# Mutational analysis of a minibinder against a Brucella phage ABA sandwich domain-containing protein

The target was a phage ABA sandwich domain-containing protein from *Brucella*.

Target sequence: MTTICRSDLITRLSKLDAPDREVDAEIMSLFYVRGKRHIGAYMENDFGIDEPVDSDVWIDPKTDRWVSTSAHCFTASVEAAIALAERELPGWHWQVDKCGAVLRSGHALFSTDHSTPAIALCIALLRAKEASHAD

Starting binder sequence: QEYIRYRLYIKKEVSKDDIDLEDLKEKILDEYRKEFKKYERILKLIDIEVELDNKILYIVFEFLGAREHSSEAKEIMREAAELVMDILTQ

Here is the predicted structure of the unmutated complex.
């Protein structure tokens, strides 16, 4: 399994001209982990209860609780990108419009131009996280 | 051919108690039909019920399928549960 680094993913995001589900999964893998969980579902037939449903899910490592069965639509949904930014950069200020996105906190500022606002915010977020952990 | 009944039960805590259940049911059916029409000969959807009680959402699918395809029916139901959970967690 190949783990993509933030800088490679930023480059891929910058080159996108449309939402991309593979890129969404790569973004998801930076902040969440895959695992198997009992989701709140079970199956039965006429002969009785067979089994609960186990699924491969995305798990929030901060809570150890699963959040979704598939990656969130970060590159297509401004709301999904905002939610991720708020989770990963609590207290940061965000701005998103048709030309791009800005994330800022005090003296730190990350501004990205992109024709897709959700992608712009994803890039700004990844750059902010990269700067925070550049040791 | 011997046909048996299957049920898929889904339970999810929700933060809202003002959910439009008919709209949710229609969304689930629309997505299910798009993704699962290819499995109709193996597992046929008979009914879906959607209820909300005290911020817990209950969804029940009822299916009919040939007994000889029971292991495939289980995999289809697992995928259906994942579809519903995608809808509920987006």
């Amino acid at each position: 399994m190949t783990t993509i680094c933030r800088s490679d993913l930023i480059t891929r995001l910058s080159k996108l001209d449309a939402p991309d589900r593979e890129v969404d999964a790569e973004i998801m893998s930076l902040f969440y982990v895959r695992g198997k969980r009992h989701i709140g579902a079970y199956m039965e037939n006429d002969f009785g209860i067979d089994e609960p449903v186990d699924s491969d899910v995305w798990i929030d490592p901060k809570t150890d609780r699963w959040v979704s069965t598939s990656a969130h639509c970060f590159t297509a949904s401004v709301e999904a990108a905002i939610a991720l930014a708020e989770r990963e950069l609590p207290g940061w200020h965000w701005q998103v419009d048709k030309c791009g996105a800005v994330l800022r906190s005090g003296h730190a500022l990350f501004s990205t131009d992109h024709s897709t606002p959700a992608i712009a915010l994803c890039i700004a977020l990844l750059r902010a996280k990269e700067a925070s952990h550049a040791d | 051919q011997e046909y048996i009944r299957y049920r898929l039960y889904i339970k999810k805590e929700v933060s809202k108690d003002d959910i439009d259940l008919e709209d949710l049911k229609e969304k689930i059916l629309d997505e299910y039909r798009k993704e699962f029409k290819k499995y109709e000969r193996i597992l046929k959807l008979i009914d879906i019920e959607v209820e909300l009680d005290n911020k817990i959402l209950y969804i029940v699918f009822e299916f009919l399928g040939a007994r000889e395809h029971s292991s495939e029916a289980k995999e289809i139901m697992r995928e259906a549960a994942e579809l519903v959970m995608d809808i509920l967690t987006q």

All structures and binding effects described here were computed, and none was measured experimentally.

## 1. Mutant I4V/E82Y/M85R

The predicted effect of I4V/E82Y/M85R on binding was strongly negative. In the starting binder, Ile4 on strand 1 lay against target Phe47. On helix 2, Glu82 hydrogen-bonded to target Ser55, and Met85 covered target Ile39, Gly40 and Trp66. The mutant could not be placed reliably, so the responsible mutation was unclear, and the starting design was retained.

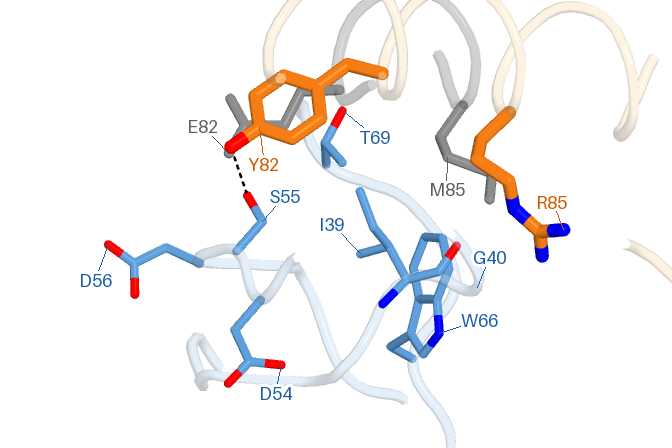
E82Y/M85R near target Ile39, Ser55 and Trp66, with old side chains gray, new ones orange and target residues blue. Each close-up shows one of several predicted models, with close polar atoms joined by dashes; the text goes by what most predictions agree on, which may be fewer bonds.

## 2. Mutant Y9L/R78K/M85Q

The Y9L/R78K/M85Q variant showed improved predicted binding. On strand 1, Leu9 kept the backbone pairing and packing with target Tyr42 but gave up tyrosine's contacts with target Glu44. On helix 2, where Arg78 had only grazed the surface, Lys78 rested on target Val53 and Ser55 and bonded to the target's Asp54 backbone. The amide of binder Gln85 added a hydrogen bond to the backbone of target Ile39. These gains may have outweighed contacts lost at binder positions 4 to 6. All three mutations were carried forward.

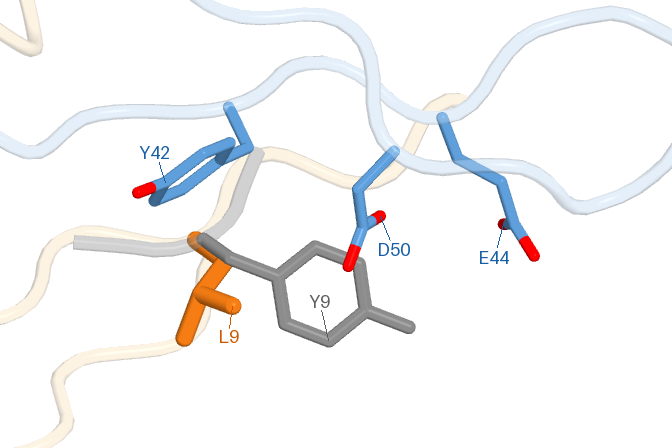
Y9L beside target Tyr42, Glu44 and Asp50.

## 3. Mutant K25R/K74R/Q85R

With K25R/K74R/Q85R, the modelled binder appeared to bind less tightly than the running best. Position 25, on helix 1, lay outside the interface, and both new helix 2 arginines reproduced their predecessors' contacts. Binder Glu82 lost a hydrogen bond to target Thr69, but the contacts otherwise offered little explanation. The mutant was discarded.

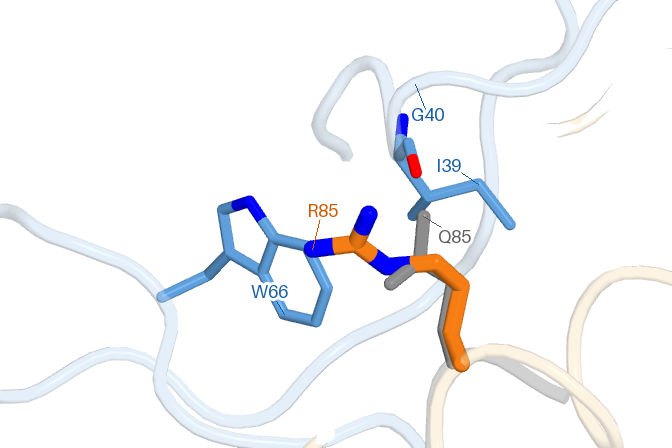
Q85R beside target Ile39, Gly40 and Trp66.

## 4. Mutant Y6T/I19V/Q85R/T89N

According to the prediction, Y6T/I19V/Q85R/T89N bound better than the running best, which it replaced. At the end of helix 2, Asn89 kept threonine's bond to the backbone of target Val67 and added packing against target Trp66, while Arg85 preserved glutamine's contacts. Binder Thr6 only brushed target Glu44, and loop residue Val19 made no lasting contact. Elsewhere, binder Ile10 met target Ala41, and binder Lys74 formed a salt bridge with target Asp46. The added packing plausibly helped, although no single mutation could be credited.

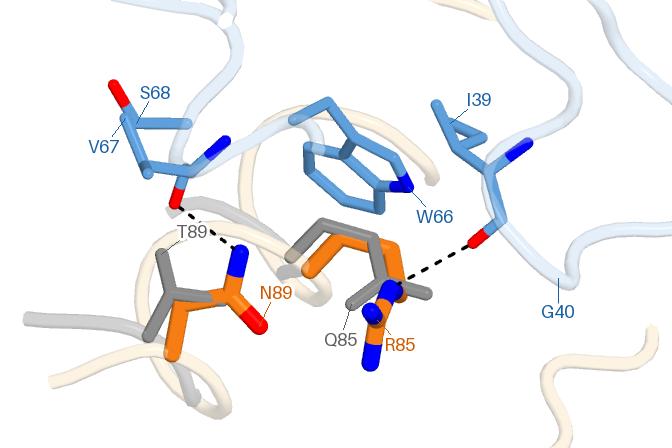
Q85R/T89N near target Ile39, Trp66 and Val67.

## 5. Mutant R7K/L8V/L9M

The R7K/L8V/L9M variant was predicted to bind less strongly and was not kept. Strand 1 stayed paired with the target, Met9 made the same contacts as leucine, and Val8 settled against target Met43. However, the shorter Lys7 lacked arginine's salt bridge to target Asp50, and binder Ile10 left target Ala41. Either loss may have contributed.

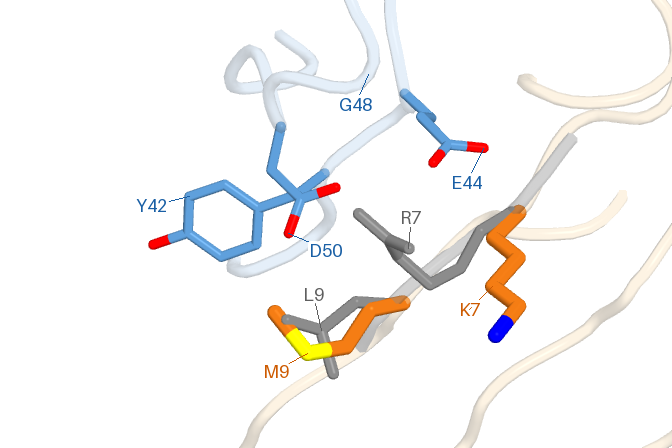
R7K/L9M near target Tyr42, Glu44 and Asp50.

## 6. Mutant R7K/K74L/E82W

The computed affinity of R7K/K74L/E82W sank far below that of the running best, and no dependable complex emerged. Binder Arg7 and Lys74 had formed salt bridges with target Asp50 and Asp46, and binder Glu82 had bonded to target Ser55. Leucine cannot pair with a charge, and tryptophan may have been too bulky for the glutamate's site.

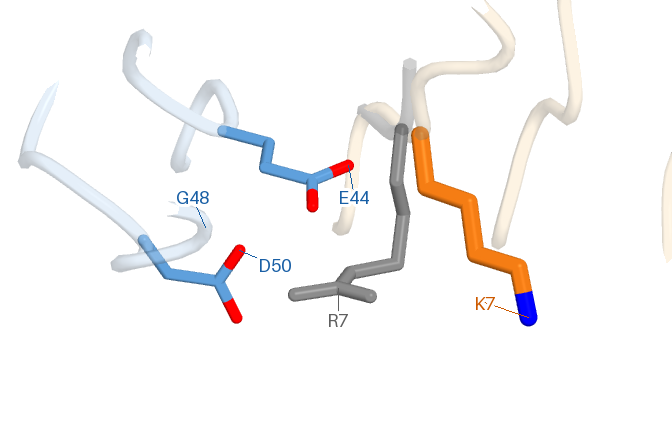
R7K laid onto the earlier design's pose, near target Glu44, Gly48 and Asp50.

## 7. Mutant R7K/L8Y/N89I

The modelled effect of R7K/L8Y/N89I on binding was strongly negative, and the binding mode was uncertain. Binder Leu8 had lightly touched target residues 41 to 43, where a tyrosine might not fit. Ile89 lacked the amide of asparagine, which had bonded to target Val67, and Lys7 again replaced the arginine that reached target Asp50. None was retained.

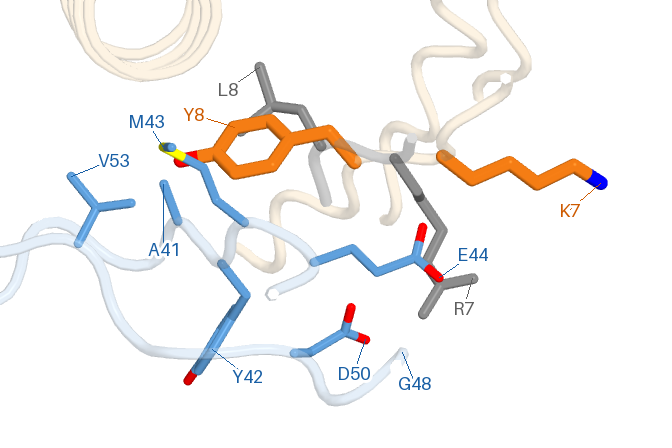
R7K/L8Y laid onto the earlier design's pose, near target Ala41, Met43, Glu44 and Asp50.

## 8. Mutant L9F/K11E/E82L

The L9F/K11E/E82L variant showed greatly reduced predicted binding and was set aside. Strand 1 remained paired and even gained contacts, with Phe9 reaching target Asp50 and Glu11 bonding to target Tyr42. On helix 2, however, nonpolar Leu82 lost the bond to target Ser55, and Asp86 lost its bonds to the backbone of target Thr69 and Ser70. This suggested that extra strand contacts could not replace the helix's polar network.

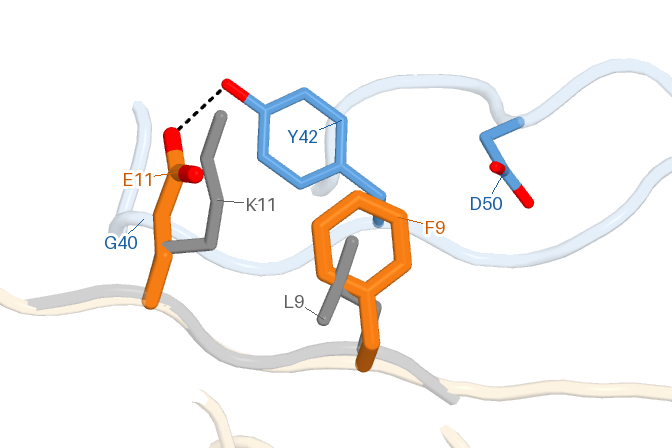
L9F/K11E beside target Gly40, Tyr42 and Asp50.

## 9. Mutant R7K/Y32I/K74R

With R7K/Y32I/K74R, the binder was predicted to bind more tightly, and it became the running best. Binder Arg74 still lay against target Met43, but exchanged the salt bridge to target Asp46 for one to Glu51. It also bonded to the backbone of target Glu44, as binder Thr6 now did. Binder Lys7 lost the bridge to target Asp50, and Ile32 on helix 1 stayed outside the interface.

Arginine's branched guanidinium group may have suited position 74 by engaging several partners at once. Yet K74R had made no such bonds in mutant 3, so any benefit seemed to depend on the surrounding sequence.

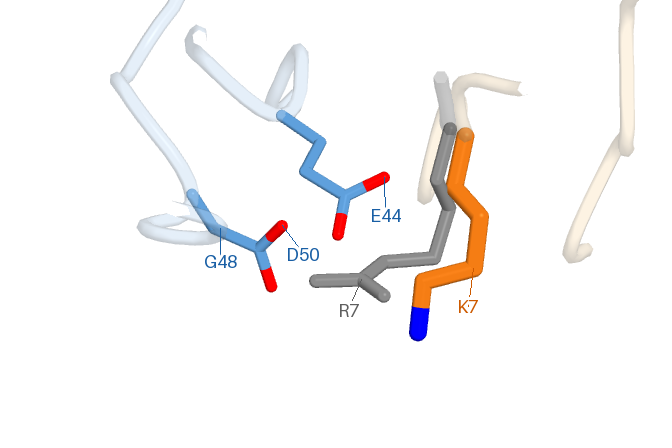
R7K beside target Glu44, Gly48 and Asp50.

## 10. Mutant E13P/K37G/H69D

According to the prediction, E13P/K37G/H69D bound far worse than the running best and had no well-defined placement. None of the replaced residues had steadily touched the target, so contacts did not explain the result. Proline in strand 1 removes a backbone hydrogen-bond donor, and together with the loop mutations it may have disturbed the binder's fold.

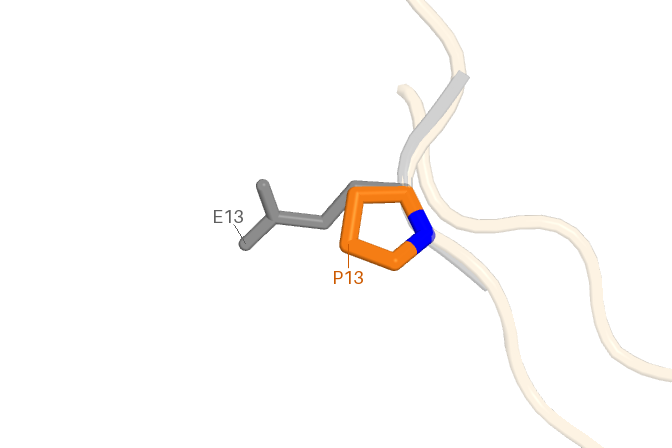
E13P laid onto the earlier design's pose, with no target residue close enough to draw.

## 11. Mutant R33E/I46R/E49K

The R33E/I46R/E49K variant was expected to bind about as strongly as the running best and was not adopted. These positions, on helix 1 and strand 2, made no lasting target contact before or after mutation. Binder Lys7 gained a salt bridge to target Asp50 without evident benefit.

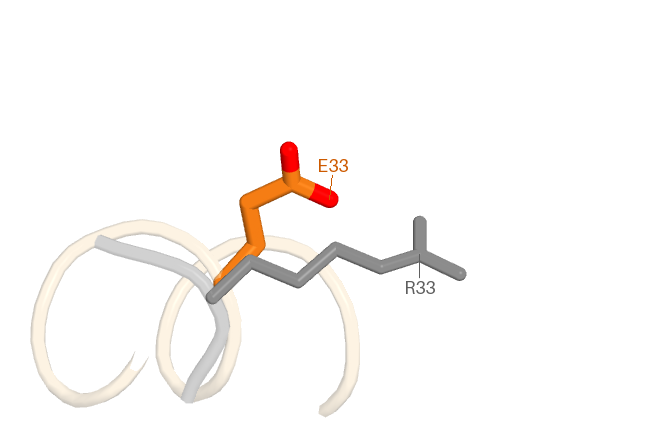
R33E, with no target residue close enough to draw.

## 12. Mutant T6R/G65S/R85Q

The predicted affinity of T6R/G65S/R85Q fell below that of the running best. Binder Arg6 lost threonine's bond to the backbone of target Glu44, whereas Gln85 kept arginine's contacts and Ser65, on strand 3, remained outside the interface. Binder Lys7 lost a hydrogen bond to target Glu44, and binder Ile10 and Asn89 lost packing. This loosening apparently outweighed new contacts with target Asp50 and Ser55.

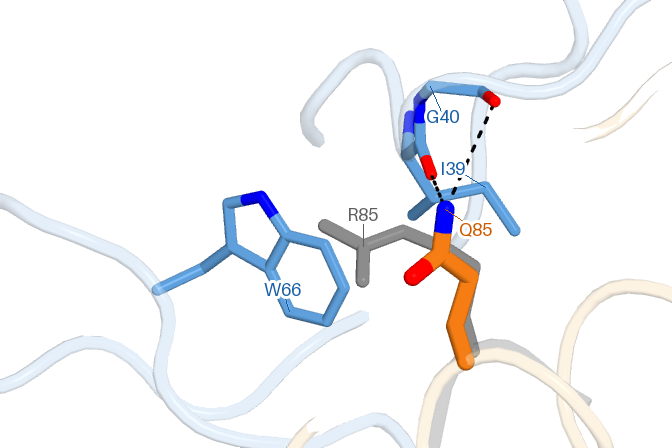
R85Q beside target Ile39, Gly40 and Trp66.

## 13. Mutant R5E/L9Y/M77I/K78A

The computed effect of R5E/L9Y/M77I/K78A on binding was strongly negative, and the mutant was discarded. The binder shifted on the target, with its Tyr9 bonding to target Asp50 and its Glu5 making no steady contact. On helix 2, Ile77 met target Ala41 instead of Met43, and Ala78 lost lysine's hold on target Val53 and Asp54. Long, flexible side chains at 77 and 78 may therefore have helped to position the helix.

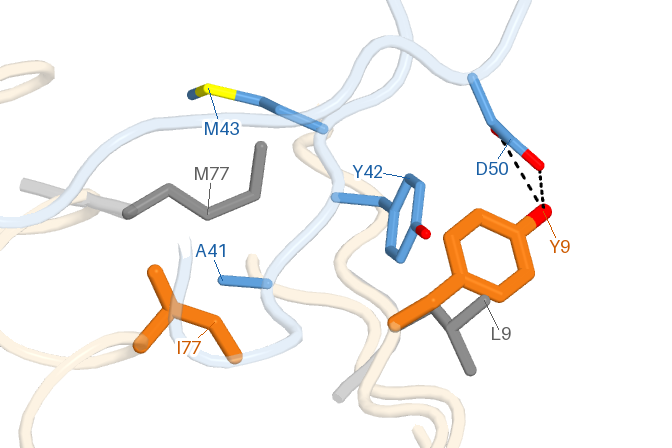
L9Y/M77I near target Ala41, Tyr42, Met43 and Asp50.

## 14. Mutant L8R/E82T/D86E

The L8R/E82T/D86E variant showed much weaker predicted binding than the running best and gave no credible complex. Binder Glu82 had bonded to target Ser55, and binder Asp86 to target Thr69 and Ser70. Both replacements were polar but differed in length, which may have spoiled the hydrogen-bond geometry. A charge replacing hydrophobic Leu8 in the binder could equally have been responsible.

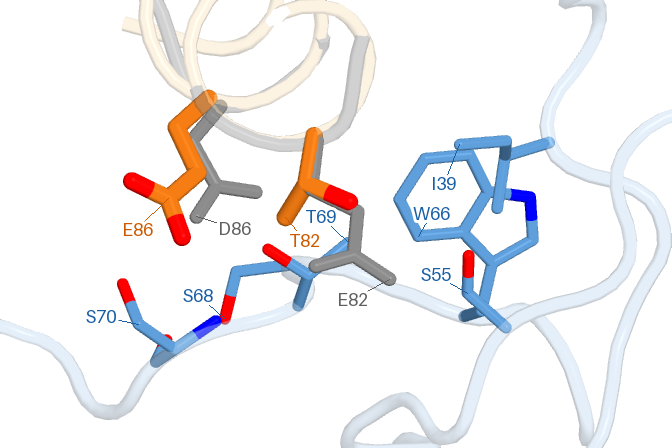
E82T/D86E laid onto the earlier design's pose, near target Ser55, Ser68, Thr69 and Ser70.

## 15. Mutant L8I/R74Q/D86S

With L8I/R74Q/D86S, the modelled binder appeared to bind far less tightly than the running best, and its position was unresolved. Neutral Gln74 could not reproduce arginine's salt bridge with target Glu51, and Ser86 was perhaps too short to span target Thr69 and Ser70. Neither effect could be separated from that of L8I on strand 1.

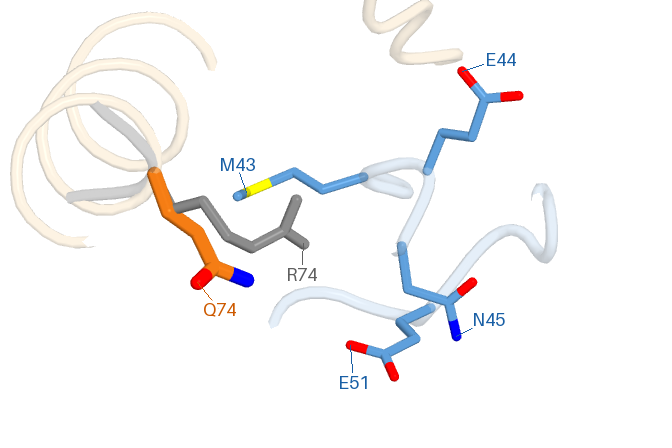
R74Q laid onto the earlier design's pose, near target Met43, Glu44 and Glu51.

## 16. Mutant K7Q/L8I/L9H

According to the prediction, K7Q/L8I/L9H bound far worse than the running best and could not be placed with confidence. Binder Lys7 and Leu9 had paired with target Glu44 and Tyr42 through the backbone while packing against them. The new residues could in principle make the same backbone bonds, which suggested that side chains in this stretch also mattered.

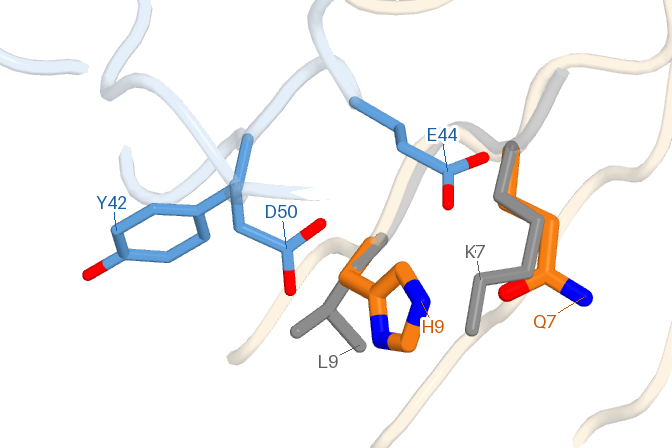
K7Q/L9H laid onto the earlier design's pose, near target Tyr42, Glu44 and Asp50.

## 17. Mutant K7G/L8M/L9D

The K7G/L8M/L9D variant was predicted to bind much less strongly than the running best, with no reliable binding mode. Glycine and aspartate are poor strand formers, and binder Asp9 would bring a negative charge near target Glu44 and Asp50. Either effect may have undermined the pairing of strand 1.

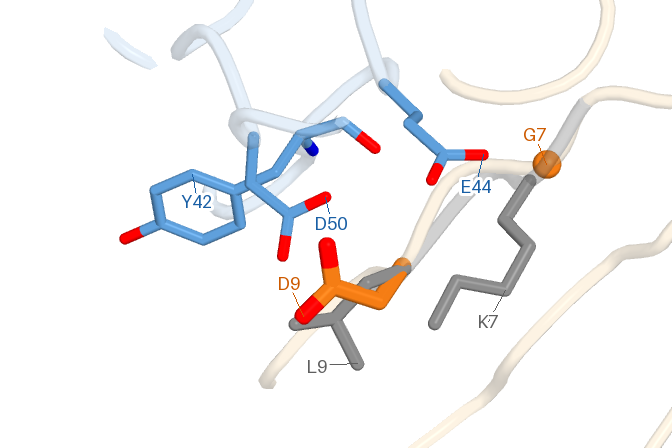
K7G/L9D laid onto the earlier design's pose, near target Tyr42, Glu44 and Asp50.

## The final design and the target's preferences

Mutant 9 was the best design overall, with a confidently modelled interface and far better predicted binding than the start. It carried Y6T/R7K/Y9L/I19V/Y32I/K74R/R78K/M85R/T89N.

Final binder sequence: QEYIRTKLLIKKEVSKDDVDLEDLKEKILDEIRKEFKKYERILKLIDIEVELDNKILYIVFEFLGAREHSSEAREIMKEAAELVRDILNQ

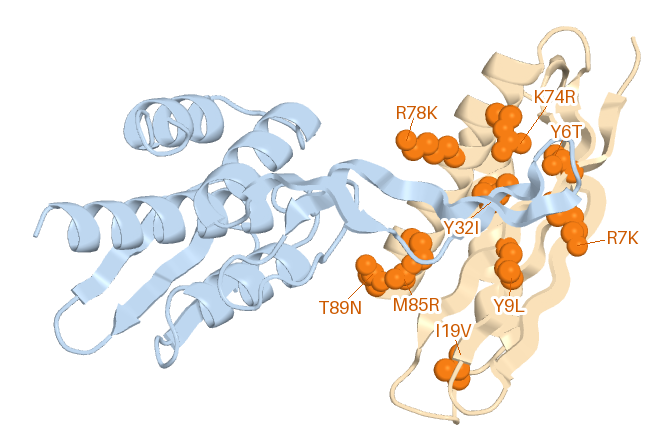
The final complex, with the target pale blue, the binder pale orange and side chains that differ from the start as orange spheres.

The predictions favored a binder that gripped the target with both a strand and a helix. On the strand, binder positions 7, 9 and 11 paired with the backbone of target Glu44, Tyr42 and Gly40. The best designs had lysine or arginine at 7, leucine at 8 and 9, and lysine at 11. Binder Thr6 added a hydrogen bond, and Ile10 supplied hydrophobic packing.

On the helix, the favored residues were Arg74, pairing with target Glu51, Met77, covering target Met43, and Lys78, reaching across target Val53 to the Asp54 backbone. Binder Glu82 and Asp86 offered carboxylates to the target's hydroxyl-rich patch of Ser55, Thr69 and Ser70. Arginine or glutamine at 85 and asparagine at 89 combined packing against target Trp66 with hydrogen bonds to the target backbone.

The predictions disfavored mutants that replaced the acids at 82 or 86, removed the positive charge at 74, shortened 77 and 78, altered Leu8, or put proline or glycine in the pairing strand. Because every mutant carried several mutations, these preferences remained inferences about individual positions.